Designing a minibinder against dynein gamma chain protein

A long helical surface that mixes greasy and charged side chains poses a chemical problem: a binder has to cover the nonpolar parts without burying charges that have no partner. This site on dynein gamma chain protein, from the Terrabacteria group, is such a surface, with methionines and aromatic rings lying among acidic and basic residues.

The target sequence, which may be a single domain of the protein, is: MCTNGVNTSQFESMIDMADDYVAVGYRWTHKMAHMAEDGGFASASEKLHAAQALLADARALLDEAKLCVEEGVTVSNGITAKRV

The starting minibinder, 94 residues long, is: HSKKEKKEKQIKDLKDLIAMAKDFLKKLFDHLPKLFKLLKQAIKDAGGGNATEGQASMIAGIKQMRKDAPIGIPETKKIIVILKKMIEEIKNSN

The predicted pose of the binder on its target:
Amino acid sequence: MCTNGVNTSQFESMIDMADDYVAVGYRWTHKMAHMAEDGGFASASEKLHAAQALLADARALLDEAKLCVEEGVTVSNGITAKRV
Amino acid sequence: HSKKEKKEKQIKDLKDLIAMAKDFLKKLFDHLPKLFKLLKQAIKDAGGGNATEGQASMIAGIKQMRKDAPIGIPETKKIIVILKKMIEEIKNSN
């Protein structure tokens, strides 16, 4: 299926690839946050958990981007209307 | 038993990081042939003449991802070597 000459299936595949890379960073920072806590680096652990939360938000936005491609909708408020 | 237990936990954590690094390598190796196929199809879809703005953007994006994806392979392999060395150092420490 092509919309404006762009194959939507290919675009979603590229989003999935981006999500794979973010997912690796998410898991790595989560592990490092716990290692920092165990090592007594409380401030570093706090920052690593904050980074982890930002990466989770990024994955949610990538999921929303795929939904927008599938629905073919013009996003006016779609980013603020999260479902799942 | 705190010292022995602490060393065992450190080694476990490093082994977990090695597993995550190996998974990342697998993702990079899986993505390379997919990106090649995506590029070939995107060029074919564009027809070789006057690509639309969307088609040109898609081709450029895939080309950039093909350039970026393999950069991580040698660095991740180095990280795995470093992690294994750290495990051996812990095993050999007092």

All structures here are computed, and each change in binding is a model's prediction rather than a measurement.

The binder's first helix runs along the site, from its Lys9 beside target Asp38 to its Gln41 beside target Gln10, while its second helix adds contacts around target Phe11 and Met14. Each variant is made from, and compared with, the best design so far, called the working design.

Binder Gln41 rests against target Gln10, and binder Gln55, in the second helix, against Gly5 in a target loop. What does Q41H/Q55L do? It is predicted to be harmful. The model cannot place this variant with confidence, so its contacts offer no explanation, and both glutamines stay.

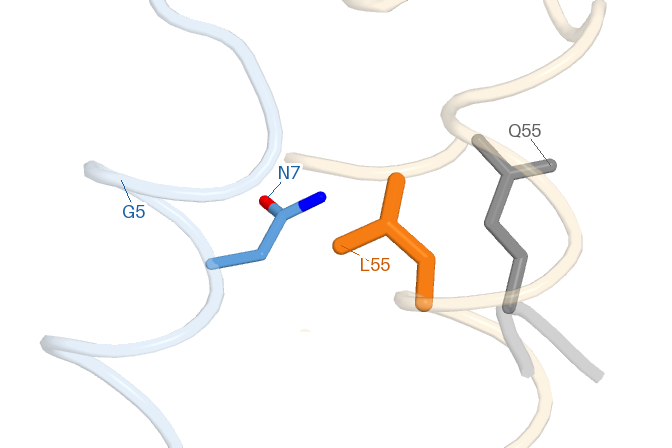
Q55L is shown near target Gly5 and Asn7, with the old side chain gray, the new one orange and target residues blue. In every panel, a dashed line is a polar contact in that particular model; the text follows the consensus of the predictions, so the two can differ.

How about D16N/A42N, where binder Asp16 forms a salt bridge with target Lys31 and binder Ala42 only grazes target Gln10? This pair is also predicted to be harmful, and no reliable binding arrangement emerges. Asparagine lacks the charge needed for the salt bridge, a plausible cost, though the other swap may contribute.

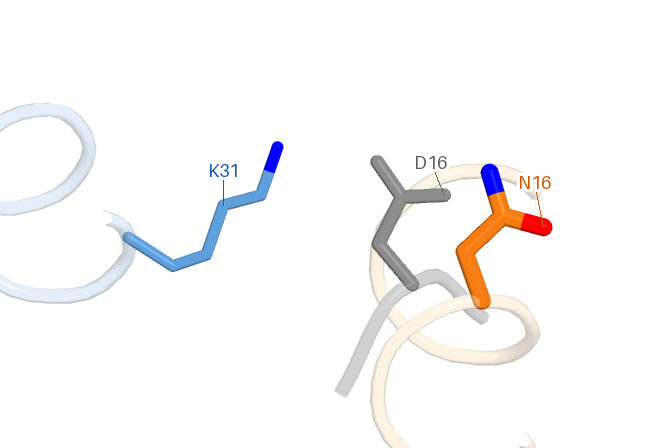
D16N appears beside target Lys31, with the variant laid onto the earlier design's pose.

Binder Phe29 has no consistent contact with the target, while binder His31 lies against target Met17, Asp20 and Tyr21, hydrogen bonding to the latter two. What follows from F29P/H31Q? The variant is predicted to be harmful, and its placement is uncertain. Proline tends to break helices and glutamine lacks histidine's ring, so either swap could be responsible.

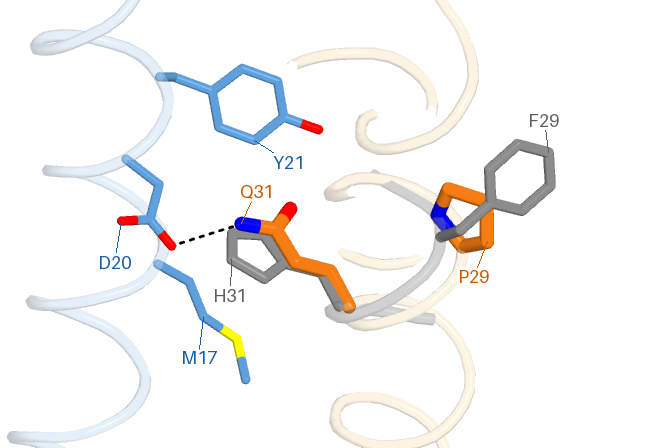
F29P/H31Q is drawn with target Met17, Asp20 and Tyr21.

What if Q41D/A42F changes the neighbouring binder residues that touch and graze target Gln10, respectively? The prediction is that this is harmful, with no dependable model of the complex. A new charge and a bulky ring may suit this end of the helix poorly, but their effects cannot be separated.

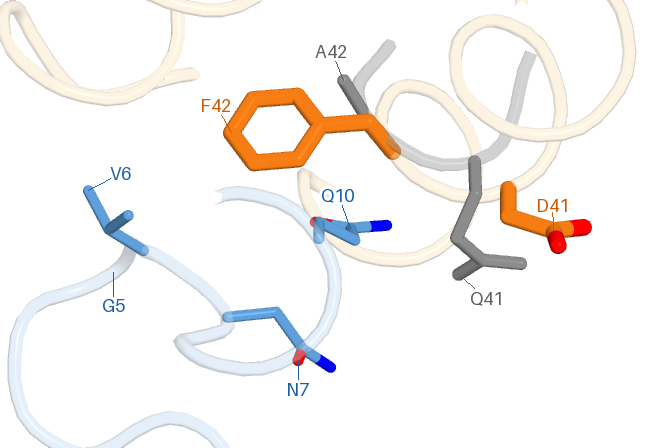
Q41D/A42F is shown with target Gly5, Val6, Asn7 and Gln10.

Binder Met20 sits against target Arg27, Trp28 and Lys31, while binder Leu38 touches target Gln10 and Ser13 and has a backbone hydrogen bond to Gln10. How does M20I/L38M fare? It is predicted to be helpful and becomes the working design. Ile20 keeps Arg27 and Trp28 but gives up Lys31, and Met38 retains leucine's contacts while reaching target Met14. Compact isoleucine or flexible methionine may fit better, although neither swap is tested alone.

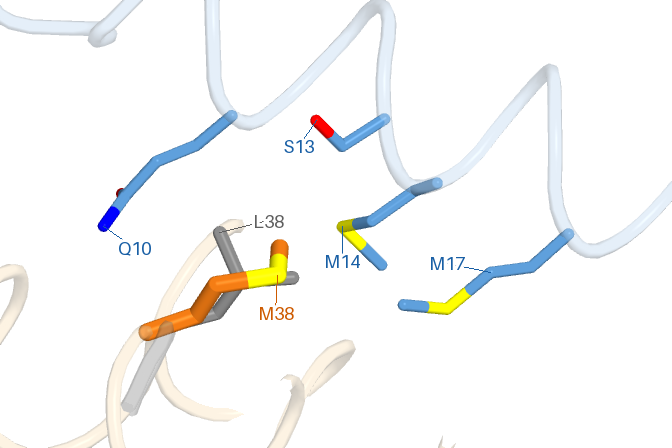
L38M is shown among target Gln10, Ser13, Met14 and Met17.

What happens when H31D alone replaces the binder histidine that meets target Met17, Asp20 and Tyr21? The swap is predicted to be harmful. Asp31 still touches Met17 and hydrogen bonds to Tyr21, but it loses Asp20 and no longer nestles against the tyrosine. A short, negative side chain is probably a poor neighbour for the target's acid, and it covers less surface than a ring.

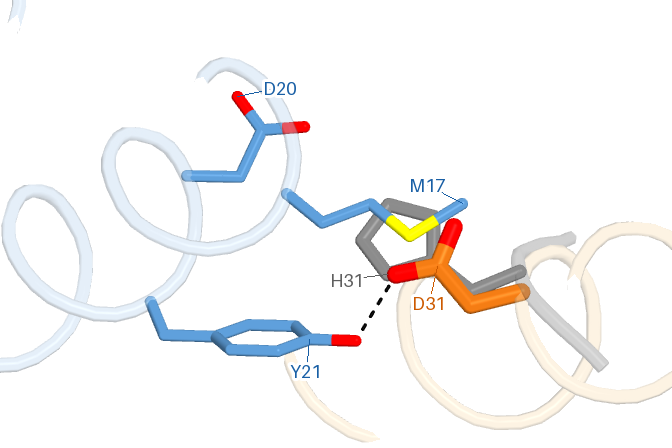
H31D appears with target Met17, Asp20 and Tyr21.

Binder Leu28 leans on target Tyr21, and binder Lys34 on target Met17. Where does L28F/K34Q lead? This variant is predicted to be very harmful. Gln34 maintains the methionine contact, whereas Phe28, despite its size, only brushes Tyr21. The ring may not fit where leucine does, though losing the lysine's charge could also matter.

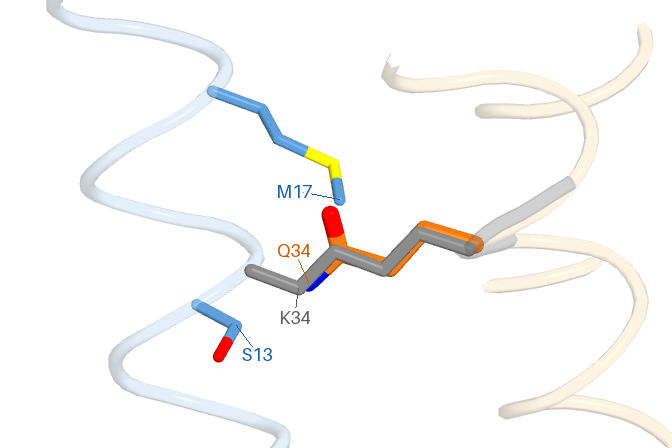
K34Q is drawn beside target Ser13 and Met17.

And K34F/Q41G, which replaces that same lysine on target Met17 along with a glutamine that now only skims target Gln10? It is predicted to be harmful. Phe34 touches target Ser13 as well as Met17, and Gly41 remains marginal, so the contacts do not explain the result. Glycine's flexibility may destabilize the helix.

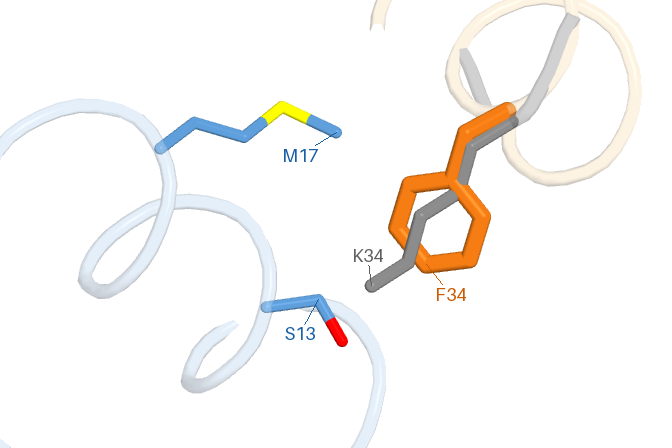
K34F is drawn beside target Ser13 and Met17.

Binder Asp16 pairs with target Lys31, and binder Met58, in the second helix, lies against target Gln10, Phe11 and Met14. What comes of D16F/M58F? The two swaps together are predicted to be harmful. Phe16 touches Lys31 without a salt bridge, and Phe58 trades target Met14 for Val6. Binder Thr52 also loses a hydrogen bond to the backbone of target Asn4, and binder Met65 leaves target Met17. The missing charge pair or a shift around the new rings could account for the decline.

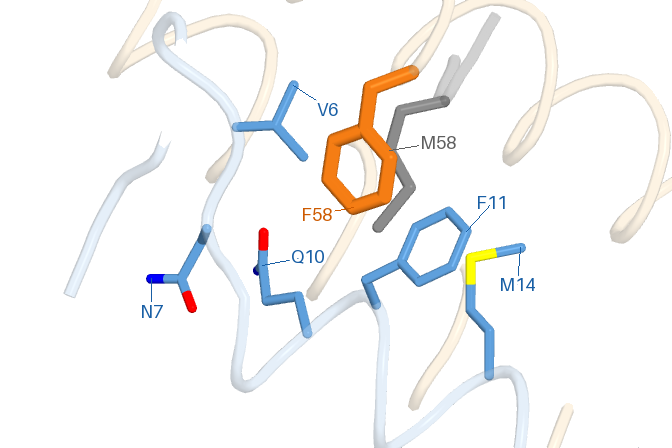
M58F is shown with target Val6, Asn7, Gln10, Phe11 and Met14.

What should we expect of D16N/H31Y, which alters the binder's partner for target Lys31 and its histidine at target Met17, Asp20 and Tyr21? It is predicted to be severely harmful, and the model finds no convincing way to seat the binder. Tyrosine may be too large to reproduce histidine's hydrogen bonds, but the neutralized aspartate is a suspect too.

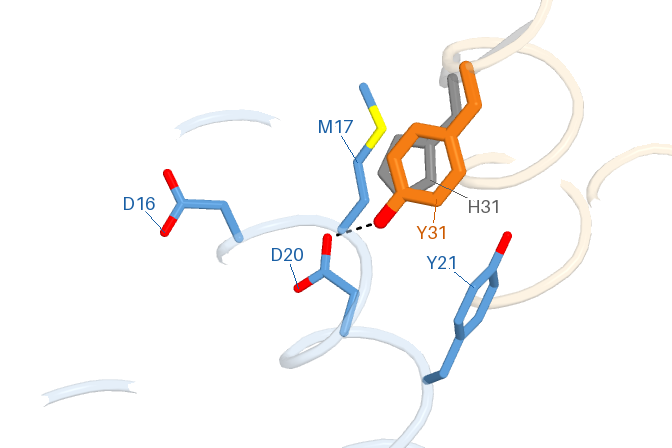
H31Y appears with the target's Asp16, Met17, Asp20 and Tyr21.

Binder Asp30 makes no lasting target contact, while binder Met58 covers target Gln10, Phe11 and Met14. How does D30R/M58Q turn out? It is predicted to be helpful, and both swaps enter the working design. Arg30 forms a salt bridge with target Asp20, and Gln58 exchanges methionine's packing for a hydrogen bond to the backbone of target Asn7. Arginine complements the acid and an amide suits exposed loop backbone, so either or both may supply the gain.

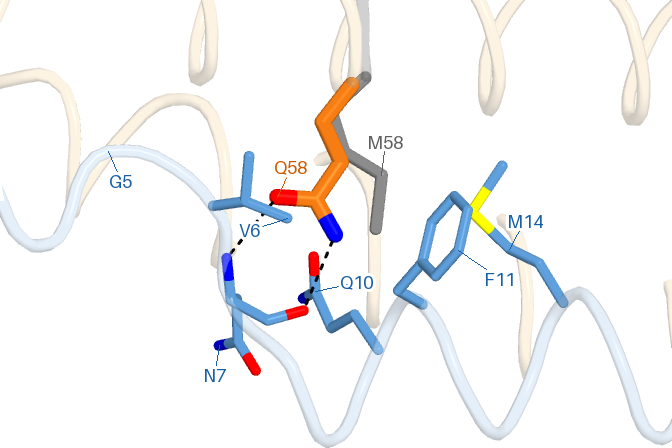
M58Q is shown with target Gly5, Val6, Asn7, Gln10, Phe11 and Met14.

Binder Leu17 now lies among target Trp28, Lys31, Met32 and Met35, and binder Met38 meets target Gln10 and Ser13. What is the effect of L17I/M38F? The variant is predicted to be very harmful. Ile17 keeps only Trp28 and Met35, while Phe38 adds target Met14 and Met17. Elsewhere, binder Leu35 gains Met14 and binder Gln58 hydrogen bonds to Gln10, but binder Met65 loses Met17. New contacts are no guarantee of improvement: isoleucine's branching may fit poorly, or the ring may displace its neighbours.

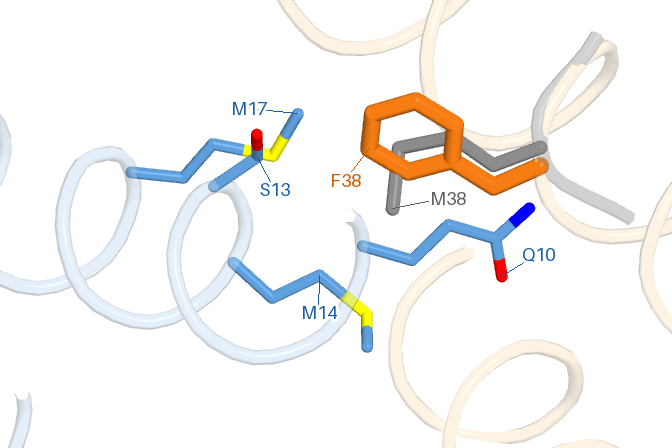
M38F is drawn among target Gln10, Ser13, Met14 and Met17.

Binder Leu83, in the second helix, has only a glancing contact with target Trp28. What does L83P bring? This swap is predicted to be harmful. Pro83 has no regular target contact, and distant binder Lys27 slips off target Val24. Proline probably disturbs the helix, with effects that spread through the fold.

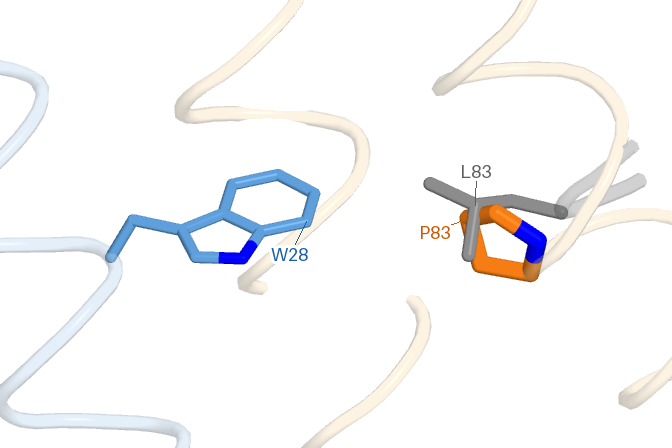
L83P is shown with target Trp28.

What about L17Q/L28A, replacing one binder leucine among target Trp28, Lys31, Met32 and Met35 and another on target Tyr21? The pair is predicted to be harmful. Gln17 holds only Lys31, Ala28 hardly reaches Tyr21, and binder Asp13 and Lys27 lose target Met35 and Val24, respectively. Fresh contacts elsewhere, with target Asn4, Val6 and Tyr21, apparently fail to make up for the lost nonpolar packing.

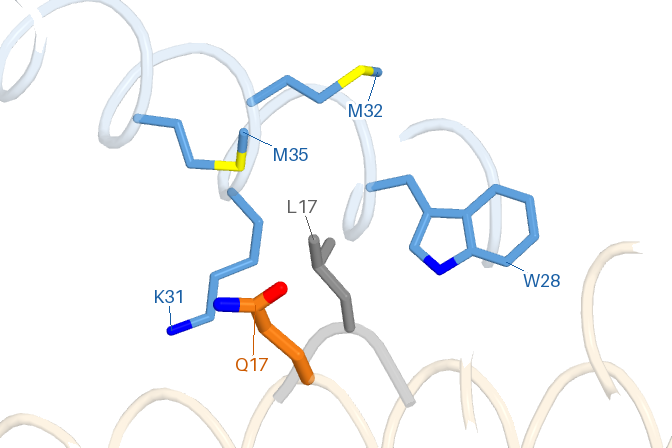
L17Q appears among target Trp28, Lys31, Met32 and Met35.

Binder Pro70 sits in the second helix without any steady hold on the target. How does P70I do? It is predicted to be helpful and joins the working design. Ile70 does not consistently touch the target either, so contacts cannot explain the gain. Unlike proline, isoleucine can donate a backbone hydrogen bond, which may steady the helix.

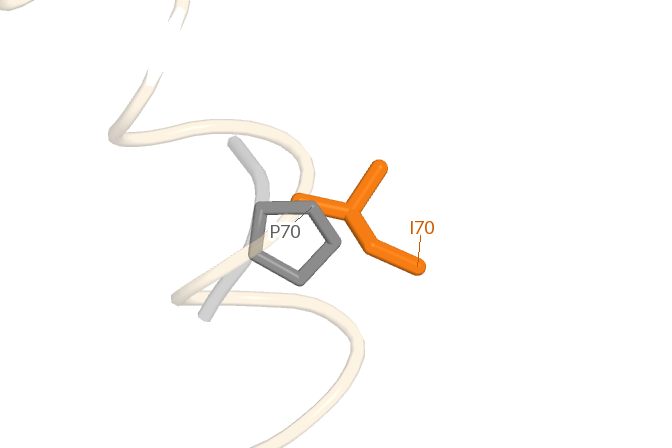
P70I is shown with no target residue close enough to draw.

Binder Lys27 rests on target Asp20 and Val24, close to the like charge of target Arg27. What results from K27L? The swap is predicted to be harmless, with about the same standing, and the working design keeps lysine. Leu27 touches Asp20 but not Val24, while binder Lys9 gains packing against target Asp38. Relief from repulsion may be offset by the lost contact.

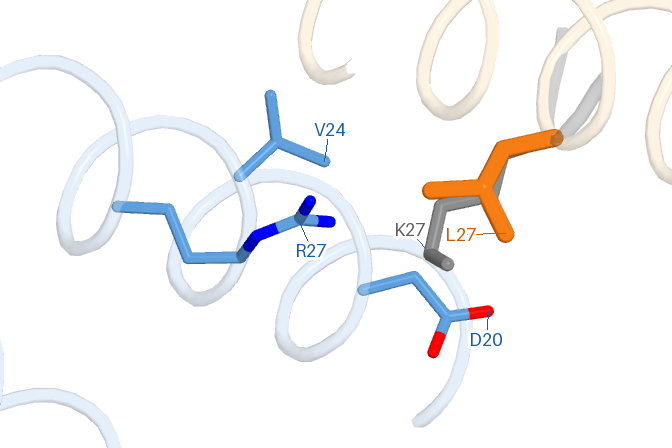
K27L is drawn with target Asp20, Val24 and Arg27.

With binder Leu17 against target Trp28, Lys31 and Met35, and binder Leu35 against target Met17, what does L17A/L35W do? It is predicted to be highly harmful, leaving no trustworthy picture of the complex. Alanine may leave a gap and tryptophan may crowd the interface, but neither can be blamed alone.

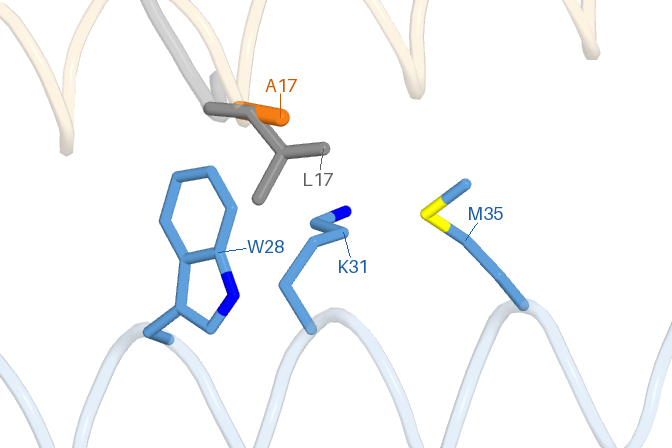
L17A is shown with target Trp28, Lys31 and Met35.

Binder Asp45, late in the first helix, just brushes target Asn7. How does the longer acid of D45E compare? It is predicted to be harmless, making little difference, and is not carried forward. Glu45 hydrogen bonds to Asn7, but such a bond at the edge of the site may do little more than replace one to water.

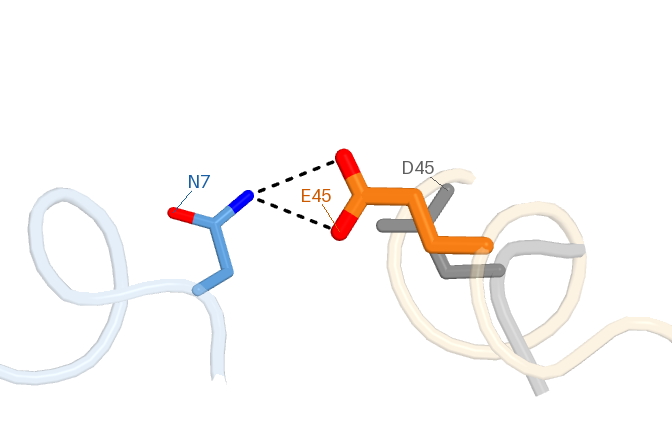
D45E appears beside target Asn7.

The best design overall carries M20I/D30R/L38M/M58Q/P70I. Its interface is modelled with confidence and is predicted to be far better than the starting one.

Its sequence is: HSKKEKKEKQIKDLKDLIAIAKDFLKKLFRHLPKLFKMLKQAIKDAGGGNATEGQASQIAGIKQMRKDAIIGIPETKKIIVILKKMIEEIKNSN

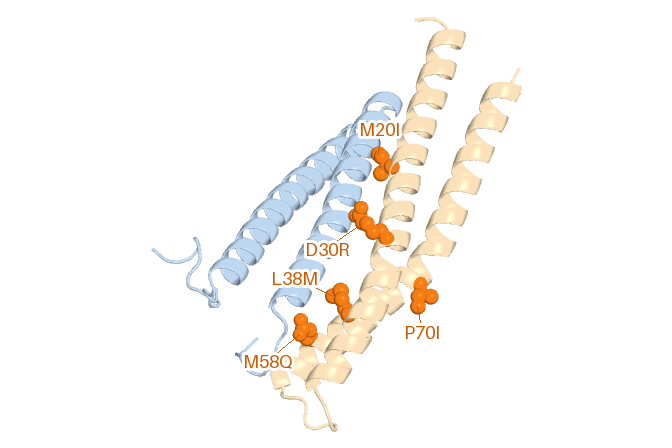
The whole final complex has the target in pale blue and the binder in pale orange, with side chains that differ from the start as orange spheres.

What, then, does this target want? The predictions favor a long helix with medium-sized nonpolar side chains at its main contacts: binder Leu17 against target Trp28 and Met35, Ile20 against target Arg27 and Trp28, Leu28 against target Tyr21, Leu35 against target Met17, and Met38 beside target Gln10 and Ser13. Binder Phe24, on target Tyr21 and Val24, and binder Ile62 and Met65, on target Met14, extend this surface, though no swap tests them.

Around that strip, the predictions favor matched polar partners: binder Asp13 and Asp16 for target Lys31, binder Arg30 for target Asp20, binder His31 for target Asp20 and Tyr21, and binder Gln58 for the backbone of target Asn7. They disfavor an acid at binder position 31 and proline at positions 70 and 83 in the second helix. With less certainty, because the swaps come in pairs, they also argue against removing the charge of binder Asp16, shrinking or reshaping Leu17, and putting large aromatic rings where leucine or methionine already fits.